The target is a histidine kinase.

Target sequence: MIHFAKRIATFFLAAIISIGASAAPDKSTPEQAQAMVKKAVAYMKSHDRDAALAEFSNPKGSFIDRDLYIFVIDLQGKMVAHGALPKIINKQVLEMKDPDDKYLFKDMLAVANGAGSGWVHYKWPNPSSKAIEPKSTFVEKVGDLVIGCGVYN

Starting minibinder sequence: MPERYVFTVVVDADDSPDVQLAKVRRAADRAADRWAEENGLDPDAVAFQPEGRRPEPGRLRYVIVVVVADPDTLDDAFQELYVLLRLELSEQ

The two are predicted to dock like this:
Amino acid sequence: MIHFAKRIATFFLAAIISIGASAAPDKSTPEQAQAMVKKAVAYMKSHDRDAALAEFSNPKGSFIDRDLYIFVIDLQGKMVAHGALPKIINKQVLEMKDPDDKYLFKDMLAVANGAGSGWVHYKWPNPSSKAIEPKSTFVEKVGDLVIGCGVYN
Amino acid sequence: MPERYVFTVVVDADDSPDVQLAKVRRAADRAADRWAEENGLDPDAVAFQPEGRRPEPGRLRYVIVVVVADPDTLDDAFQELYVLLRLELSEQ
């Protein structure tokens, strides 16, 4: 009697855990975005600068993970790498405002030139939902560049 | 079926309603022209339709309609149009 009841309960618990794990969304976490920036900083320090920027900008490269991608601006606010949107590369974005009049790239430069790394919050288009959504981006200064990676909230 | 991208634009409260609309329309038209050029499209294949809704004080909602025969050229259109629109608005 007790022997059969224990087997049934164990089987259902394992099935529930497996279903939950397989149903995980493509949504990335702040910890994963910060880890991606750390990976990109290490890559930039150990590779030719132009080769690193090209790898970050490769939409099928090693710095793309679900909805995570790397972007890089210089200290004048020029986009020099972007993993999801190649047509933004070489655009001057310093004065760009989001829908709430936030100067997102000025805020990133302020963090980079102040603490050297940190989080910036702004609104950005989400390609999956086709909507402008809140985004949190971790940025870190490396030499004369600022590397960023963000998640949708 | 044409793809529709909806953007809400914050306007300068010191501008009159007519000036607010004129600035948004100019930015949208310039963004459309740049977007068509960057994608190798005929400018007539892209249309921006301003919808003068005000869902909140100081906000004017624009509907951007993109008509493209090849759907593969629309993969990044939402983000590309947003970036160009925001850049044009910042220049005014």
């Amino acid at each position: 009697m007790i022997h059969f009841a224990k087997r049934i309960a164990t089987f259902f618990l394992a099935a529930i855990i497996s279903i939950g794990a397989s149903a995980a969304p493509d949504k990335s976490t702040p910890e994963q975005a910060q880890a991606m920036v750390k990976k990109a900083v290490a890559y930039m320090k150990s590779h030719d600068r132009d080769a690193a920027l090209a790898e970050f900008s490769n939409p099928k490269g090693s710095f793309i993970d679900r909805d995570l991608y790397i972007f890089v601006i210089d200290l004048q606010g020029k986009m020099v790498a972007h993993g999801a949107l190649p047509k933004i590369i070489n655009k001057q974005v310093l004065e760009m405002k989001d829908p709430d009049d936030k100067y997102l790239f000025k805020d990133m430069l302020a963090v980079a030139n102040g603490a050297g790394s940190g989080w910036v919050h702004y609104k950005w288009p989400n390609p999956s939902s086709k909507a402008i959504e809140p985004k949190s981006t971790f940025v870190e200064k490396v030499g004369d560049l600022v590397i960023g990676c963000g998640v949708y909230n | 079926m044409p793809e529709r991208y909806v953007f809400t634009v914050v306007v300068d409260a010191d501008d009159s309603p007519d000036v607010q609309l004129a600035k948004v329309r100019r930015a949208a038209d310039r963004a459309a022209d740049r977007w068509a050029e960057e994608n190798g499209l005929d400018p007539d294949a892209v249309a921006f339709q301003p919808e003068g809704r005000r869902p909140e004080p100081g906000r004017l909602r624009y509907v951007i309609v993109v008509v493209v025969a090849d759907p593969d050229t629309l993969d990044d259109a939402f983000q590309e149009l947003y970036v160009l629109l925001r850049l044009e608005l910042s220049e005014q």

All structures here are predicted, and every outcome is computed from them rather than measured.

## Round 1

How does the binder respond to Tyr5Leu + Gln79Asn + Glu80Gly?

Result: A large predicted loss, so the starting design remains the reference, the best design so far. In the binder's second helix, Gln79 rests against target Leu85, Pro125 and Pro127, and Glu80 forms a salt bridge with target Lys87. The variant cannot be placed reliably, perhaps because glycine removes that charge and loosens the helix.

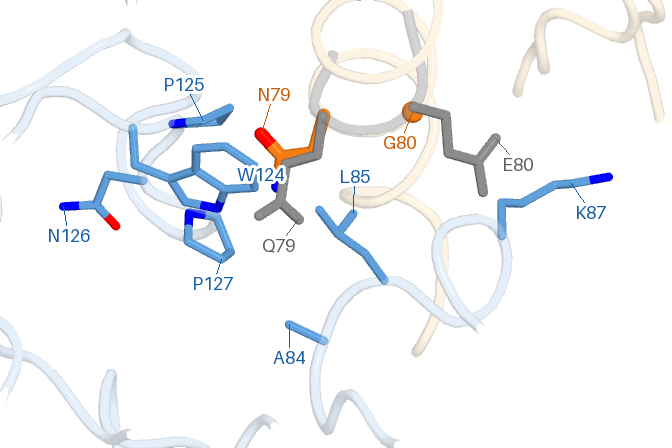
Gln79Asn + Glu80Gly near target Leu85, Lys87 and Pro125, with old side chains gray, new ones orange and target residues blue. These views use one predicted model apiece and draw its polar contacts as dashes; the text counts only contacts that most of the models share.

## Round 2

What follows from Val83Leu + Leu89Glu in the second helix?

Result: The predicted effect is strongly negative. Binder Val83 fits against target Ile88 and Trp124, whereas leucine meets target Leu85 in a shifted pose, suggesting that the longer side chain fits poorly. Position 89 makes no lasting contact in either design.

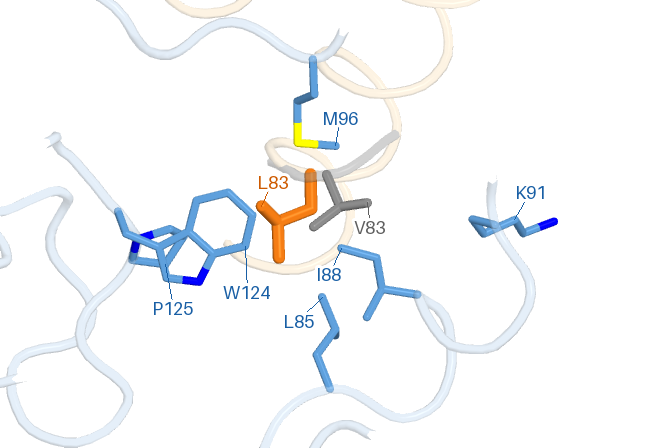
Val83Leu beside target Leu85, Ile88 and Trp124.

## Round 3

Does Glu38Asp + Phe78Trp + Gln79Leu help or hurt?

Result: It is predicted to be strongly deleterious. In the reference, first-helix Glu38 pairs with target Lys91, while binder Phe78 and Gln79 both touch target Pro125. No dependable pose emerges for the variant, so the contacts cannot single out a cause.

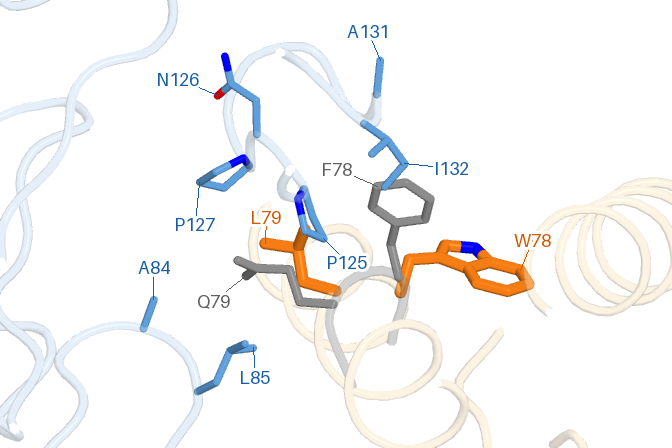
Phe78Trp + Gln79Leu near target Leu85, Pro125 and Ile132.

## Round 4

What is the effect of Arg34His + Glu80Lys + Tyr82Ile?

Result: A large predicted loss, with the binder's placement uncertain. Lysine at 80 would face target Lys87 with a like charge, and isoleucine lacks the ring that binder Tyr82 lays against target Trp124, Pro125 and Ile132. Either could outweigh any relief from removing binder Arg34's positive charge near target Lys91.

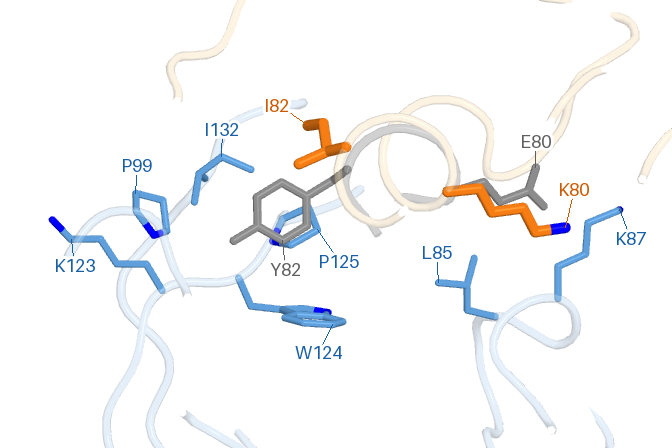
Glu80Lys + Tyr82Ile, overlaid on the reference pose, near target Lys87, Trp124 and Ile132.

## Round 5

How does Asp76Pro + Leu81Val fare?

Result: The predicted effect is strongly negative, and no trustworthy pose remains. Binder Asp76 touches target Leu85, while Leu81 has no consistent target partner. Proline and valine both suit a helix interior poorly, so the second helix itself may be disturbed.

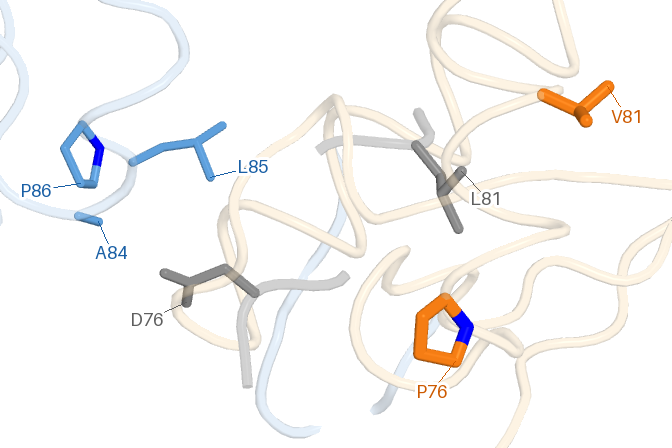
Asp76Pro + Leu81Val, overlaid on the reference pose, near target Ala84, Leu85 and Pro86.

## Round 6

What happens with Val10Leu + Phe78Trp?

Result: A large predicted gain, and both edits enter the reference. On the first strand, binder residue 10 trades target Pro99 for Asp100 and Asp101. Tryptophan at 78 keeps target Pro125, Lys130 and Ala131, and exchanges Ile132 for Asn126. Binder Arg61 also gains a hydrogen bond to the target's Pro99 backbone. The larger side chains plausibly fill the interface better, though neither can be credited alone, and Phe78Trp does not rescue round 3.

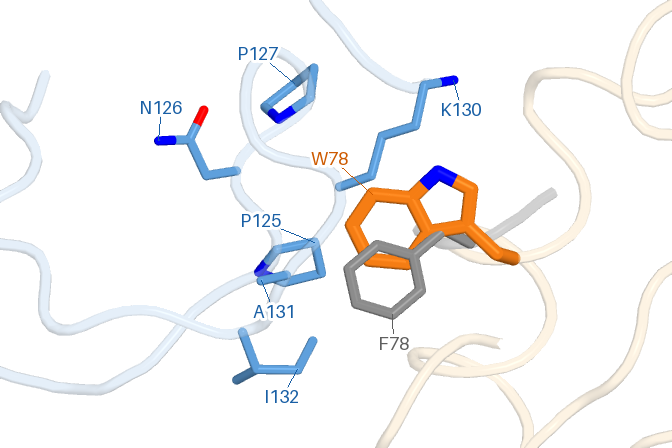
Phe78Trp against target Pro125, Asn126, Lys130 and Ala131.

## Round 7

How does Asp76Tyr + Tyr82Trp compare with the reference?

Result: The pair is predicted to be strongly deleterious. Binder Tyr76 reaches target Tyr69, Ala84, Leu85 and Pro127, and Trp82 adds target Met96. However, the binder moves, losing contacts between its first strand and target Asp100, Lys130 and Ile132. The extra bulk may disrupt the overall fit.

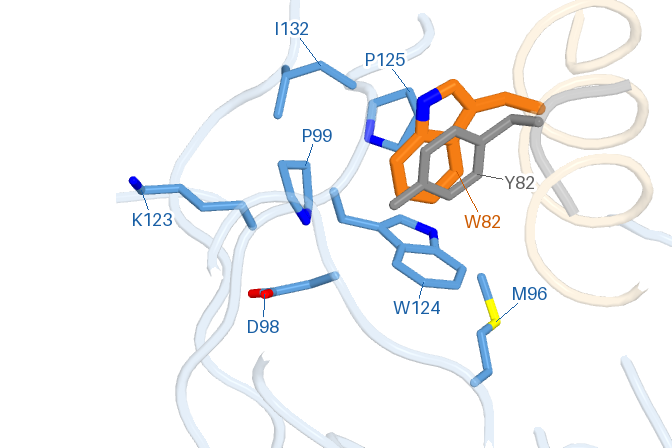
Tyr82Trp among target Met96, Pro99, Trp124 and Ile132.

## Round 8

What does Leu10Val + Glu38Asp + Trp78Phe do?

Result: It brings a large predicted loss. Binder Val10 only grazes the target, Phe78 gives up target Asn126 while regaining Ile132, and the shorter Asp38 touches target Lys87 instead of pairing with Lys91. This agrees with round 6, although the lost salt bridge may contribute.

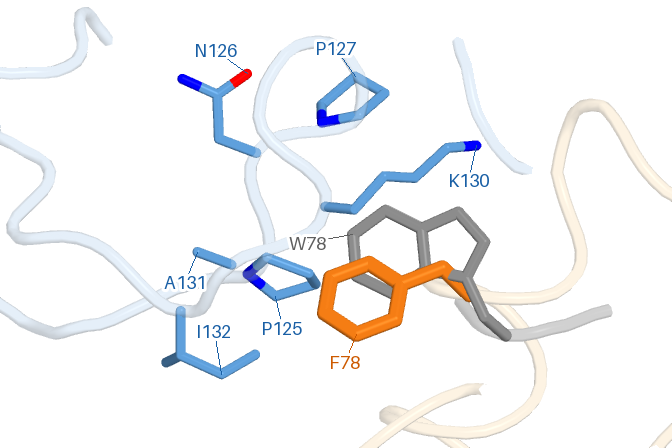
Trp78Phe near target Pro125, Asn126 and Ile132.

## Round 9

Is Arg61Glu + Val83Arg a gain or a loss?

Result: A large predicted loss, without a reliable pose. Third-strand Arg61 forms a salt bridge with target Asp100, which glutamate would be expected to repel. Arginine at 83 would push a long, charged side chain toward the target's nonpolar Ile88 and Trp124.

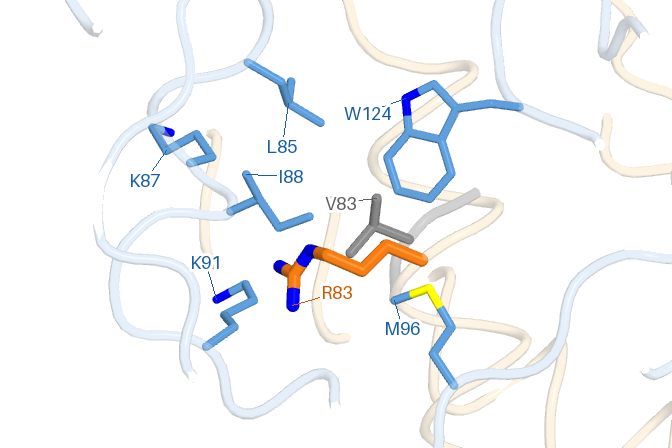
Val83Arg, overlaid on the reference pose, near target Ile88, Lys91 and Trp124.

## Round 10

What comes of Phe7Met + Tyr82Phe + Arg86His?

Result: The set is predicted to be beneficial and is carried into the reference. Binder Phe82 keeps target Pro99, Trp124, Pro125 and Ile132 and adds Met96, so dropping the hydroxyl may suit this nonpolar patch. Binder His86 retains target Met96 and the hydrogen bond to the Lys97 backbone, and adds Pro99, but loses arginine's bonds to Asp98 and Asp101. Binder Met7 only brushes target Ile132, where phenylalanine sat firmly. No edit's share is isolated.

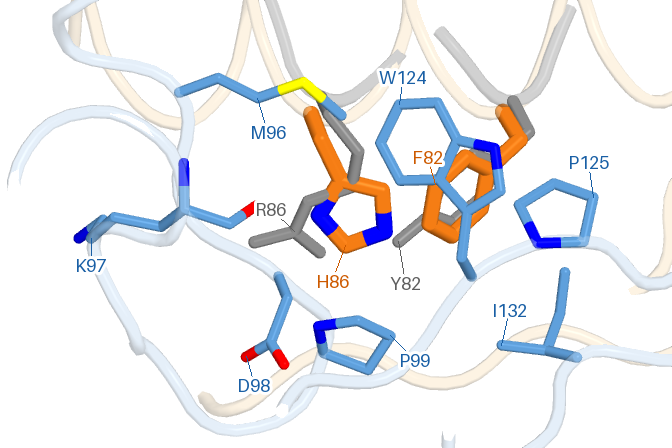
Tyr82Phe + Arg86His beside target Met96, Lys97, Pro99 and Trp124.

## Round 11

Where does Arg61Ile + Asp76Pro + Phe82Ile lead?

Result: To a large predicted loss, with no convincing placement. Isoleucine at 61 cannot keep arginine's bonds to target Pro99 and Asp100, and at 82 it removes the ring facing target Trp124. Proline may disturb the helix, as suspected in round 5.

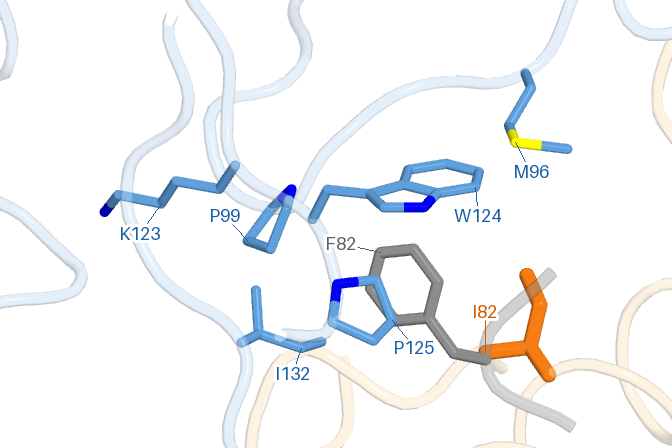
Phe82Ile among target Met96, Pro99, Trp124 and Ile132.

## Round 12

How does the design respond to Trp78Gln + His86Asp + Ser90Asn?

Result: The predicted effect is strongly negative, and the pose is unresolved. Glutamine probably cannot cover the surface that binder Trp78 spans around target Pro125 and Ile132. The other edits may break the hydrogen bonds from binder His86 and Ser90 to the target backbone at Glu95 and Lys97.

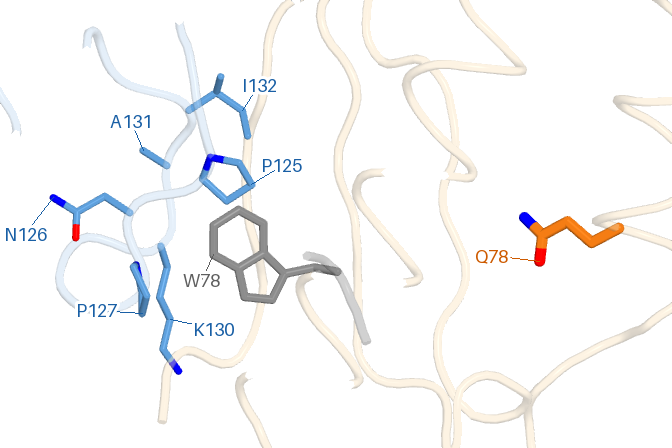
Trp78Gln, overlaid on the reference pose, near target Pro125, Lys130 and Ile132.

## Round 13

What is the outcome of Leu10Val + Trp78Phe + Phe82Tyr?

Result: Restoring these starting residues is predicted to be strongly deleterious. The binder repositions, Val10 loses touch with target Asp100 and Asp101, and Phe78 no longer reaches target Asn126. Binder Tyr82 gains a hydrogen bond to the target's Lys97 backbone, which apparently does not compensate.

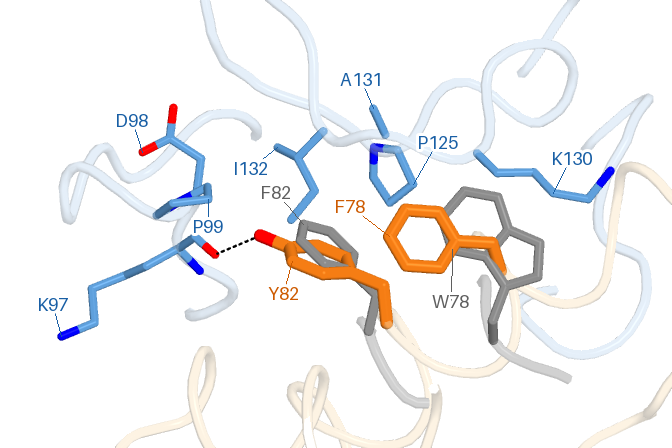
Trp78Phe + Phe82Tyr near target Lys97, Pro99, Pro125 and Ile132.

## Round 14

Does Val9Trp + His86Trp help or hurt?

Result: It gives a large predicted loss. Binder Trp9 lies against target Lys97, Asp98 and Pro99, and Trp86 extends to target Trp124 and Ile132. Yet position 86 loses its hydrogen bond to target Lys97, and binder Glu38 and Arg59 lose their salt bridges to target Lys91 and Asp100. Broader packing seems a poor exchange for these polar contacts.

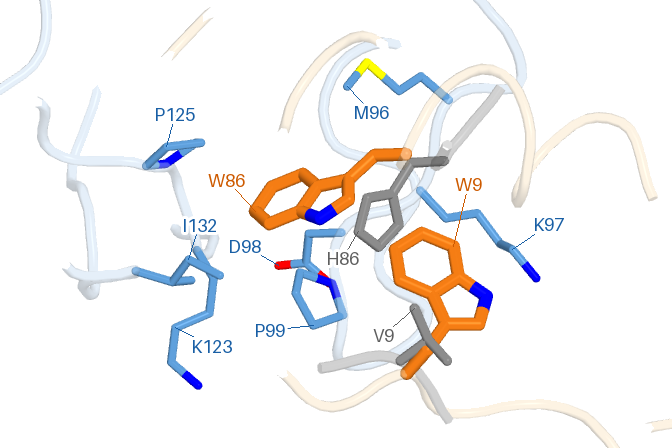
Val9Trp + His86Trp around target Met96, Lys97, Asp98 and Pro99.

## Round 15

How does Tyr5Gln + Phe82Leu fare?

Result: The predicted effect is strongly negative, leaving the binder's position in doubt. In the reference, Tyr5 leans on target Lys130, and Phe82 occupies the patch around target Trp124. Leucine is also nonpolar, so the ring's flat shape may matter, though losing Tyr5 could share the blame.

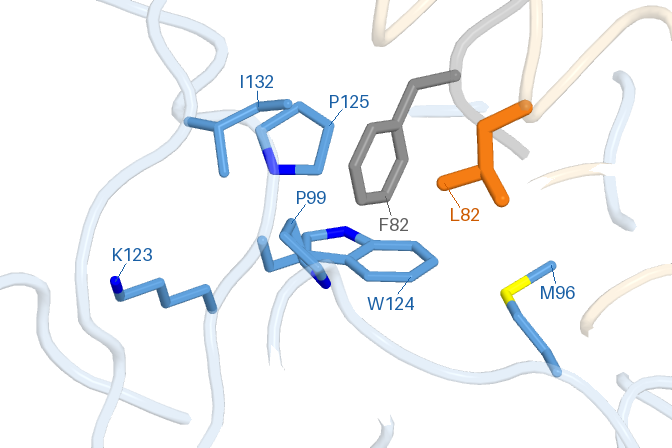
Phe82Leu among target Met96, Pro99, Trp124 and Ile132.

## What this target wants

The best design comes from round 10 and carries Phe7Met + Val10Leu + Phe78Trp + Tyr82Phe + Arg86His. It shows a large predicted gain over the start, with a confidently modelled interface.

Final sequence: MPERYVMTVLVDADDSPDVQLAKVRRAADRAADRWAEENGLDPDAVAFQPEGRRPEPGRLRYVIVVVVADPDTLDDAWQELFVLLHLELSEQ

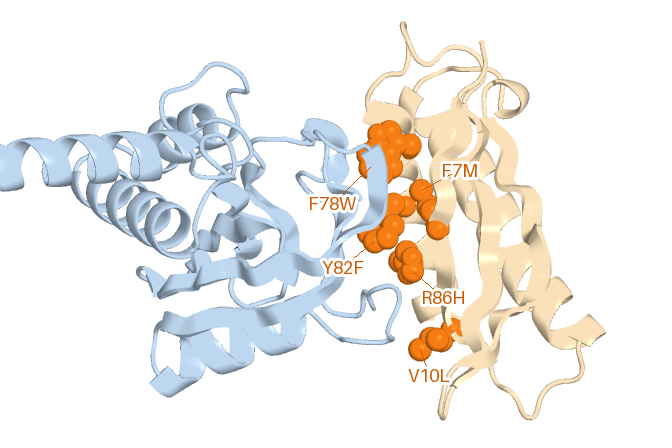
The final complex, with the target pale blue, the binder pale orange and side chains that differ from the start as orange spheres.

The predictions favor an interface carried by the binder's second helix, though every round combines edits, so individual preferences are inferred. They favor tryptophan at 78 over target Pro125 and Asn126, phenylalanine at 82 against target Met96, Pro99 and Trp124, and a compact valine at 83 beside target Ile88. Positions 86 and 90 appear to suit side chains that hydrogen-bond to the target backbone, such as histidine and serine.

Around this core, they favor leucine at 10, arginines at 59 and 61 facing target Asp100, and glutamates at 38 and 80 facing target Lys91 and Lys87.

They disfavor designs with reversed charges at 61 or 80, proline or glycine in the second helix, aliphatic residues at 82, larger residues at 83, or added aromatic bulk at 9, 76, 82 and 86, even where that bulk makes new contacts.